# A helical minibinder against a Desulfobulbaceae SLT domain protein

The target was a transglycosylase SLT domain-containing protein from Desulfobulbaceae, possibly a single domain of the full protein.

Target sequence: MTNDYDHHFRLYASIYFDGEVDWPWFKAQGVVESGLNPTAVSQAGAMGIMQLLPETAEEAAAELWVENKPFDPRRNILLGIHYMHKQWSIWKNEKGIERLRFALGAYNAGAGHIIKAQRLARTKDQWASIAAVLPEVTGRHARETIAYVKKVEETRAAILAD

Starting design, an 83-residue minibinder: SEKKKKKLIRRILLIAVQDASEMLKKSSEKETEKRLKDAKDIIEDFEEGKKKDPKKFKELKDDLKEAKKELKELEKEFKKKKK

Predicted starting complex, target first:
């Protein structure tokens, strides 16, 4: 696990989250998404360290009035944390780690799918309840989203133990 | 909104330069070099944006100028400390 991009994660986490969500969470996303590979491209066309889809990267760059450079490590991390902050901002009634889990789920599955799952769930503010019904919303893709949230938590714990 | 975007851009510029300044005070040579490079690259990102669409950056012109001035001063101070 490289530390070459840590200063980018530290800077942008500080800017967007102001200590509420610390930078190892976003490095953990980068590890899970791409192994911190700035030139990674998925079959679906997700790009770079934070695995941004083309439309997501372009929209984020437009919102910041910067060029869309999705394979530049610093720019991809900026755009990824910007997008993660958009997801995190949706979940106003969820608290602590649950709010972050909702944001991570939305990052992976799309916010609309998590909102639909929340409507079906018995307990609205617990990720475990959302995960339990997510197969009814996204079918087979639910396993990927559930695994993603778990892997990011585990990877962050590994980063902190290092 | 454009008002929120301008606030965010000002915050990015301010914090990038402050982060470099704080690292310089701690005398961490490698970390200071990284933070100075980040601040420089961020300022260049917005200079490129300004070049492409000057109207959008009209109210940020002074913020960019001040960030560039502060960065230049930090780079001079860093160069002295490396000796």
């Amino acid at each position: 696990m490289t530390n070459d991009y840590d200063h980018h994660f530290r800077l942008y986490a500080s800017i967007y989250f102001d200590g509420e969500v610390d930078w190892p969470w976003f490095k953990a996303q980068g590890v899970v998404e791409s192994g911190l590979n700035p030139t990674a491209v998925s079959q679906a066309g997700a790009m770079g360290i934070m695995q941004l889809l083309p439309e997501t990267a372009e929209e984020a760059a437009a919102e910041l009035w910067v060029e869309n450079k999705p394979f530049d490590p610093r720019r991809n991390i900026l755009l990824g944390i910007h997008y993660m902050h958009k997801q995190w901002s949706i979940w106003k009634n969820e608290k602590g780690i649950e709010r972050l889990r909702f944001a991570l789920g939305a990052y992976n599955a799309g916010a609309g799918h998590i909102i639909k799952a929340q409507r079906l769930a018995r307990t609205k503010d617990q990720w475990a309840s959302i995960a339990a019904v997510l197969p009814e919303v996204t079918g087979r893709h639910a396993r990927e989203t559930i695994a993603y949230v778990k892997k990011v938590e585990e990877t962050r714990a590994a980063i902190l133990a290092d | 909104s454009e008002k929120k975007k301008k606030k965010l851009i000002r915050r990015i510029l301010l914090i990038a330069v402050q982060d470099a300044s704080e690292m310089l005070k701690k005398s961490s040579e490698k970390e200071t070099e990284k933070r100075l490079k980040d601040a420089k690259d961020i300022i260049e990102d917005f200079e490129e944006g300004k070049k492409k669409d000057p109207k959008k950056f009209k109210e940020l012109k002074d913020d960019l100028k001040e960030a560039k001035k502060e960065l230049k001063e930090l780079e001079k101070e860093f160069k002295k400390k490396k000796k």

Binder helix 1 lay across the target's Leu11, Ile15, Tyr16 and Leu64. Helix 2 ran from the target's His7 and His8 past Tyr12 to Arg74, Arg75 and the loop carrying Val66, Glu67 and Lys69. Helices 1 and 3 flanked Trp65 in that loop.

All structures and outcomes here came from computational prediction and assessment of the interface, not from measurement. Each design made one substitution in the reference, meaning the best binder up to that point.

## Helix 2 near the target's Tyr12 and His7

Ile42Ser replaced a binder side chain that rested against the target's Tyr12. The predicted strength of binding shrank sharply. The binder could no longer be placed with confidence, so the new contacts were unknown. A small, polar serine may have left a hydrophobic surface poorly covered.

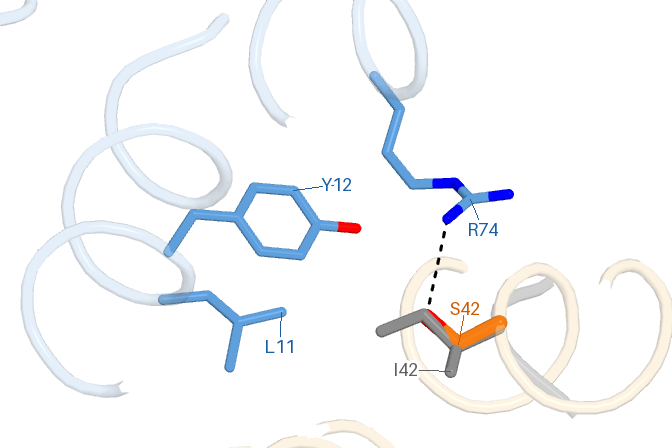
Ile42Ser with target Leu11, Tyr12 and Arg74, showing the old side chain in gray, the new one in orange and target residues in blue. Only one of the repeated predictions is pictured each time, with dashes for its possible hydrogen bonds; the text counts only contacts that most of the models share.

Arg35Lys changed a binder residue that touched the target's His7 and sat near the similarly charged Arg10. Predicted affinity was badly compromised, and again no reliable binding arrangement emerged. Lysine kept the charge, so arginine's reach or flat guanidinium group may have mattered.

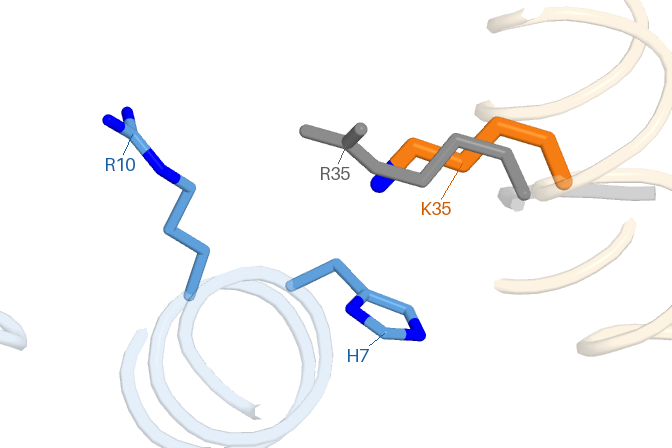
Arg35Lys with target His7 and Arg10.

## Around the target's Trp65

Phe57Tyr added a hydroxyl to a helix 3 ring that leaned on the target's Trp65. This was probably a worse binder. Tyrosine kept the packing and formed a hydrogen bond to the Trp65 backbone, which perhaps did not repay the cost of taking the hydroxyl out of water.

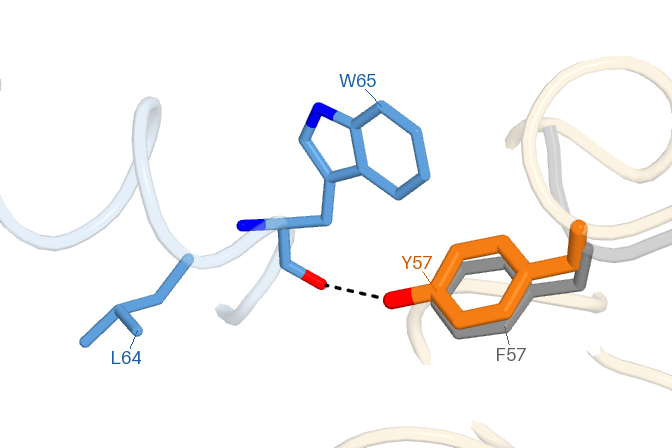
Phe57Tyr with target Leu64 and Trp65.

Lys5Gln removed a charge from helix 1, where lysine lay against the target's Glu63 and Trp65. In short, binding was likely better, and this design became the reference. Glutamine touched the same residues, so the contacts did not explain the gain. A shorter, neutral side chain may have sat more comfortably on this lysine-rich stretch of the binder.

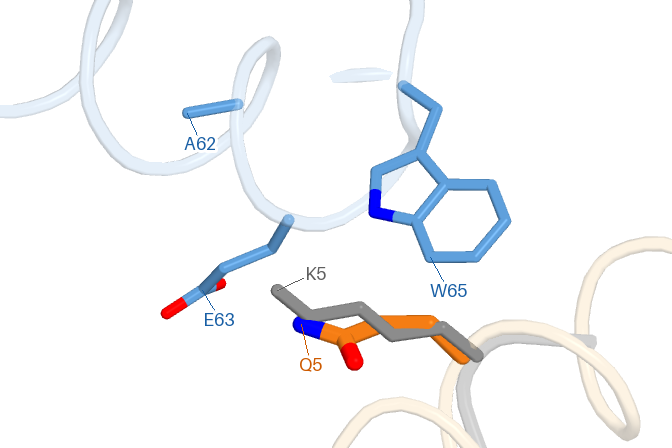
Lys5Gln with target Ala62, Glu63 and Trp65.

## The target's Arg74 and Ile15 patches

Asp45Trp, made on the Gln5 reference, replaced a helix 2 residue that formed salt bridges with the target's Arg74 and Arg75. The modelled strength of binding held about level, and the reference stayed. Tryptophan packed against both arginines and Leu78, plausibly making up for the lost charge pairing. Elsewhere, binder Ile42 left Tyr12, Glu48 lost its salt bridge to Lys69, and Lys37 approached the positive Arg74.

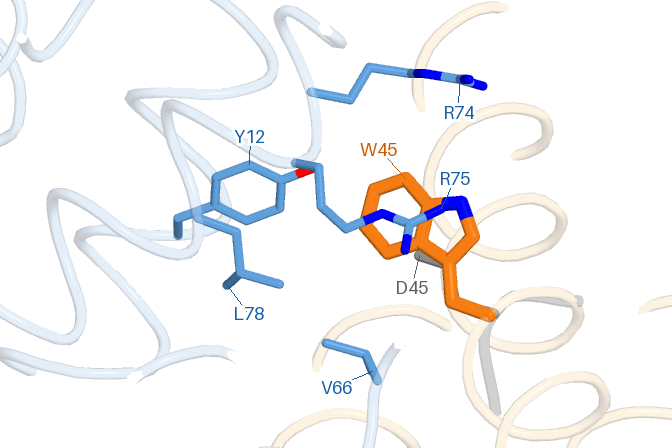
Asp45Trp with target Tyr12, Val66, Arg74, Arg75 and Leu78.

Arg11Leu altered a helix 1 residue that lay on the target's Ile15 and hydrogen-bonded to the backbone of Ser14 and Ile15. Expected affinity was severely compromised. Leucine still touched Ile15 but could not make those hydrogen bonds, which had probably anchored the helix. Binder Asp38 gained a hydrogen bond to His7, while Asp19, Ile42 and Lys52 lost their contacts with Leu11, Tyr12 and Glu67, respectively.

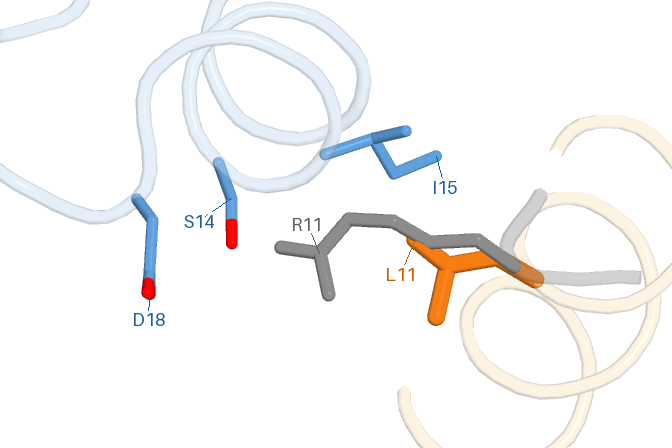
Arg11Leu with target Ser14, Ile15 and Asp18.

Asp41Gly removed a helix 2 side chain that touched the target's Arg74 and formed a salt bridge with it. The change was probably neutral and was not carried forward. Glycine hydrogen-bonded to Arg74 through its backbone, suggesting that the salt bridge was replaceable.

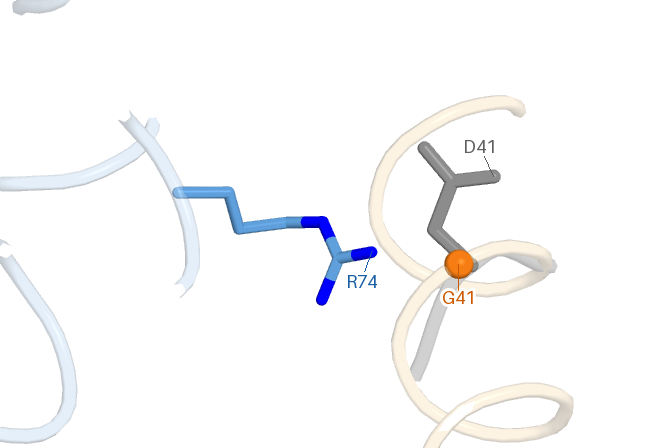
Asp41Gly with target Arg74.

## Beside the target's Arg10 and Leu11

Arg35Tyr returned to binder position 35, where the reference's arginine sat near the target's Arg10 without packing on His7. The prediction, in brief, was worse binding. Tyrosine removed the like-charge pairing and touched His7, but binder Asp41 lost its salt bridge to Arg74. With lysine also faring poorly, something particular to arginine seemed useful, though the contacts did not show what.

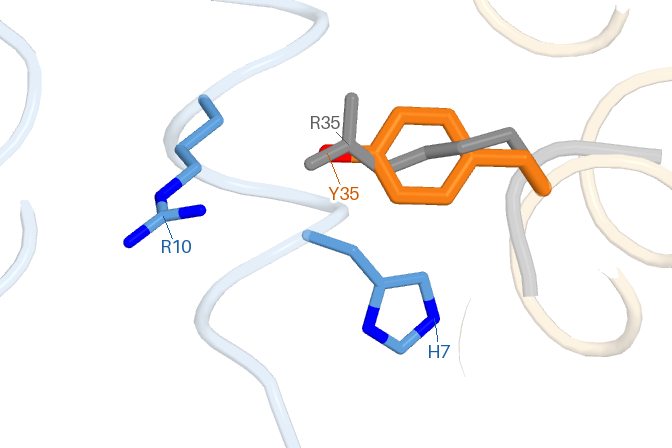
Arg35Tyr with target His7 and Arg10.

Asp19Gly removed a helix 1 side chain that rested on the target's Leu11. The computed strength of binding declined. Glycine made no consistent contact with the target, and binder Arg35 was no longer close to Arg10. Besides losing the packing, glycine may have loosened the helix.

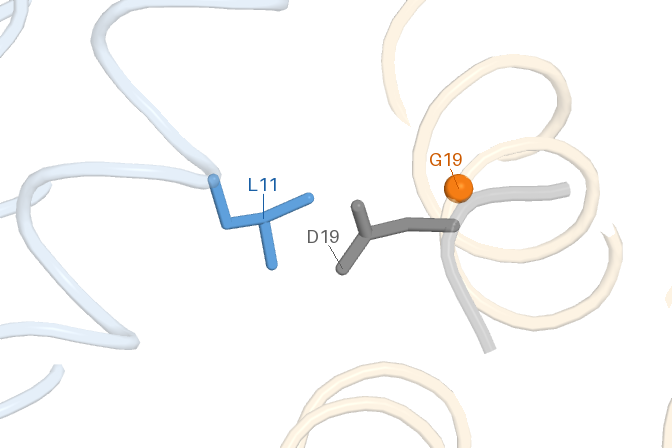
Asp19Gly with target Leu11.

## The target's Trp65 loop and Tyr16

Gly49Leu added a side chain on helix 2, where glycine only grazed the target's Trp65. Predicted affinity was heavily compromised. Leucine merely brushed Trp65 and Val66, while binder Asp19 lost Leu11 and Asp41 lost both its packing and its salt bridge with Arg74. The added bulk may have shifted how the binder sat.

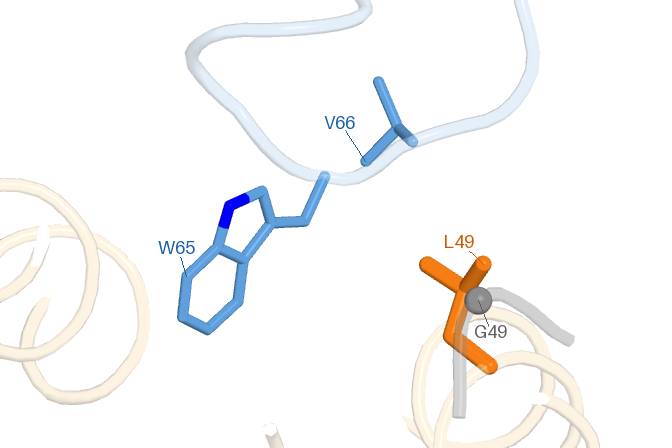
Gly49Leu with target Trp65 and Val66.

Leu8Phe enlarged a helix 1 residue nestled against the target's Tyr16 and Leu64. This was probably a far worse binder. Phenylalanine kept Tyr16 but lost Leu64, suggesting that a rigid ring fitted this spot less well than a branched aliphatic chain.

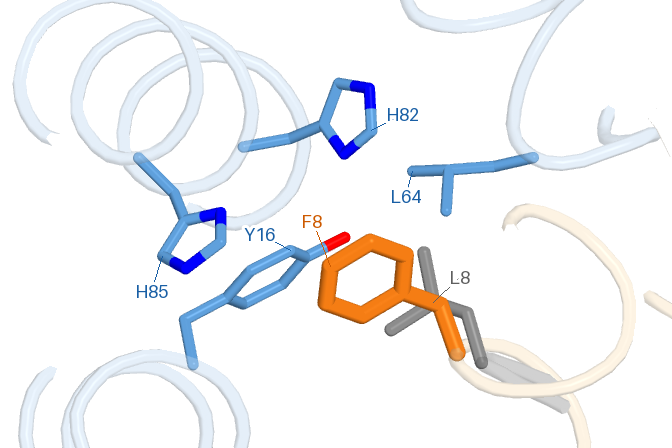
Leu8Phe with target Tyr16, Leu64, His82 and His85.

## Along the target's first helix

Lys34Arg exchanged one positive side chain for another on helix 2, where lysine touched the target's His7. The upshot was likely worse binding. Arginine also touched His7, and the contacts offered no explanation.

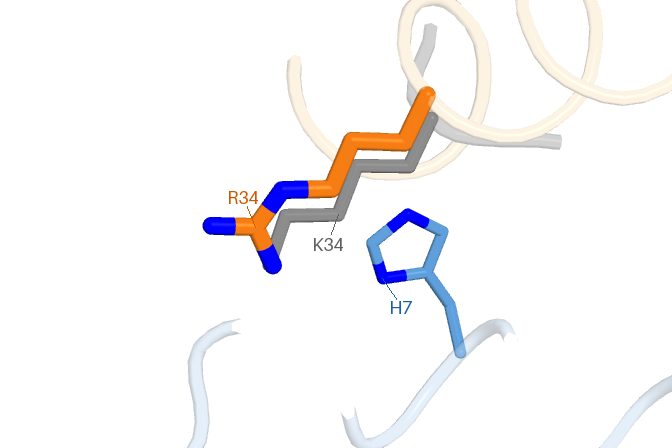
Lys34Arg with target His7.

Ile12Leu moved the branch point of a helix 1 side chain that packed against the target's Ile15. The predicted strength of binding fell steeply. Leucine kept Ile15 and also reached Tyr12, so the extra contact was no guarantee of a better fit. The site seemed to need isoleucine's particular shape.

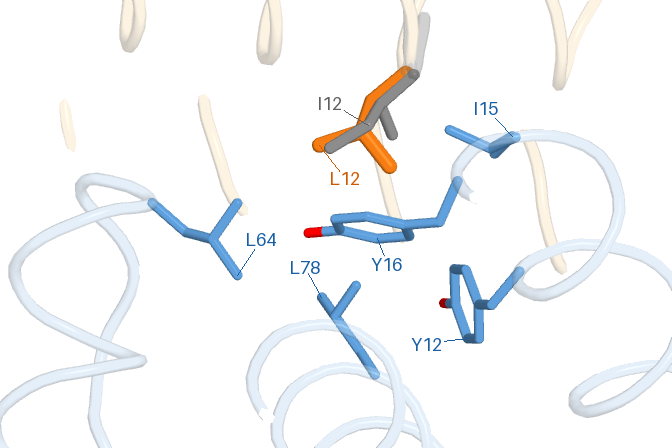
Ile12Leu with target Tyr12, Ile15, Tyr16, Leu64 and Leu78.

Ile15Phe enlarged the binder's own Ile15, which lay against the target's Ile15. Modelled affinity improved, and this design became the reference. The ring covered both Ser14 and Ile15 of the target, and this broader packing may have accounted for the gain. Binder Ile42 also switched from Tyr12 to Arg74, and Asp41 lost its contacts with Arg74.

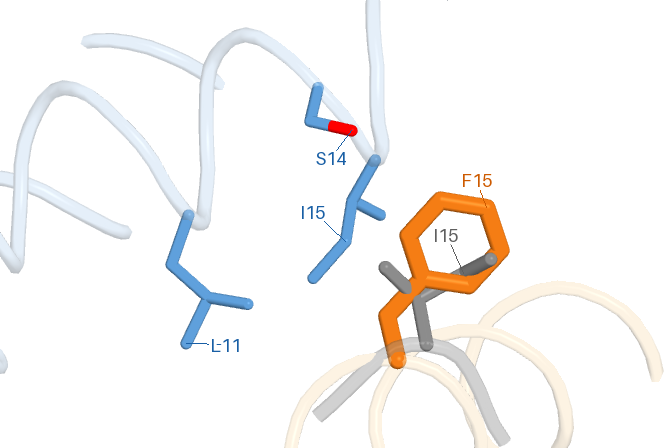
Ile15Phe with target Leu11, Ser14 and Ile15.

## The target's Glu67

Lys52His, made on the reference carrying Gln5 and Phe15, replaced a helix 2 residue that formed a salt bridge with the target's Glu67. The result was probably a much worse binder. Histidine found no lasting contact, and binder Glu48 lost its salt bridge to Lys69. Shorter and mostly uncharged, histidine seemed unable to maintain the charge pairing along this loop.

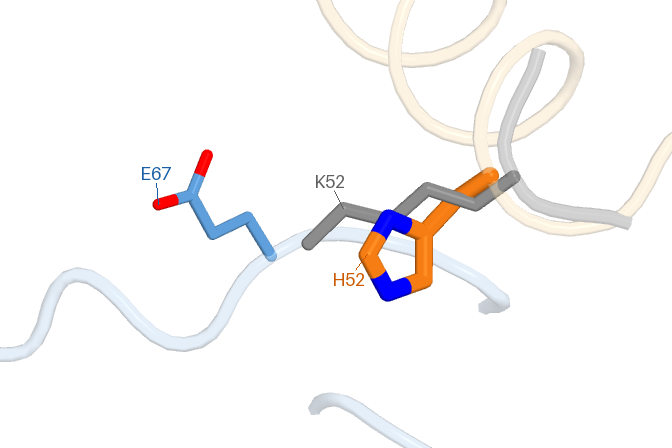
Lys52His with target Glu67.

## What the predictions favored

The best design overall carried Lys5Gln and Ile15Phe. It had a confidently modelled interface and was predicted to bind better than the starting design.

Final design: SEKKQKKLIRRILLFAVQDASEMLKKSSEKETEKRLKDAKDIIEDFEEGKKKDPKKFKELKDDLKEAKKELKELEKEFKKKKK

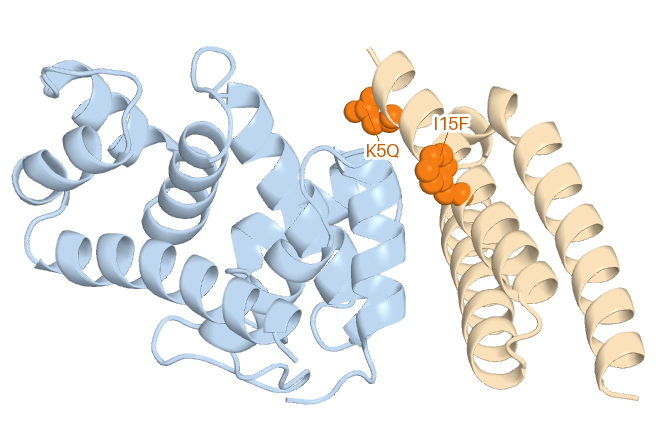
The whole final complex, with the target in pale blue, the binder in pale orange and side chains that differ from the start as orange spheres.

On binder helix 1, the predictions favored closely fitted hydrophobic residues: Leu8 against the target's Tyr16 and Leu64, Ile12 against Ile15, and Phe15 over Ser14 and Ile15. They also favored Arg11 for hydrogen bonding to the target's backbone, and Asp19 over glycine. Beside the target's Trp65, they preferred neutral Gln5, Phe57 without a hydroxyl, and the small Gly49.

On helix 2, they favored Lys34 and Arg35 near the target's His7, hydrophobic Ile42, and a long, positive Lys52 facing Glu67. Positions 41 and 45, opposite the target's arginines, each tolerated the loss of an acidic side chain.

The changes to avoid were added bulk at binder positions 8 and 49, serine at 42, and loss of the long, positive side chains at 11 and 52. Even conservative exchanges at 12, 34 and 35 were predicted to weaken binding.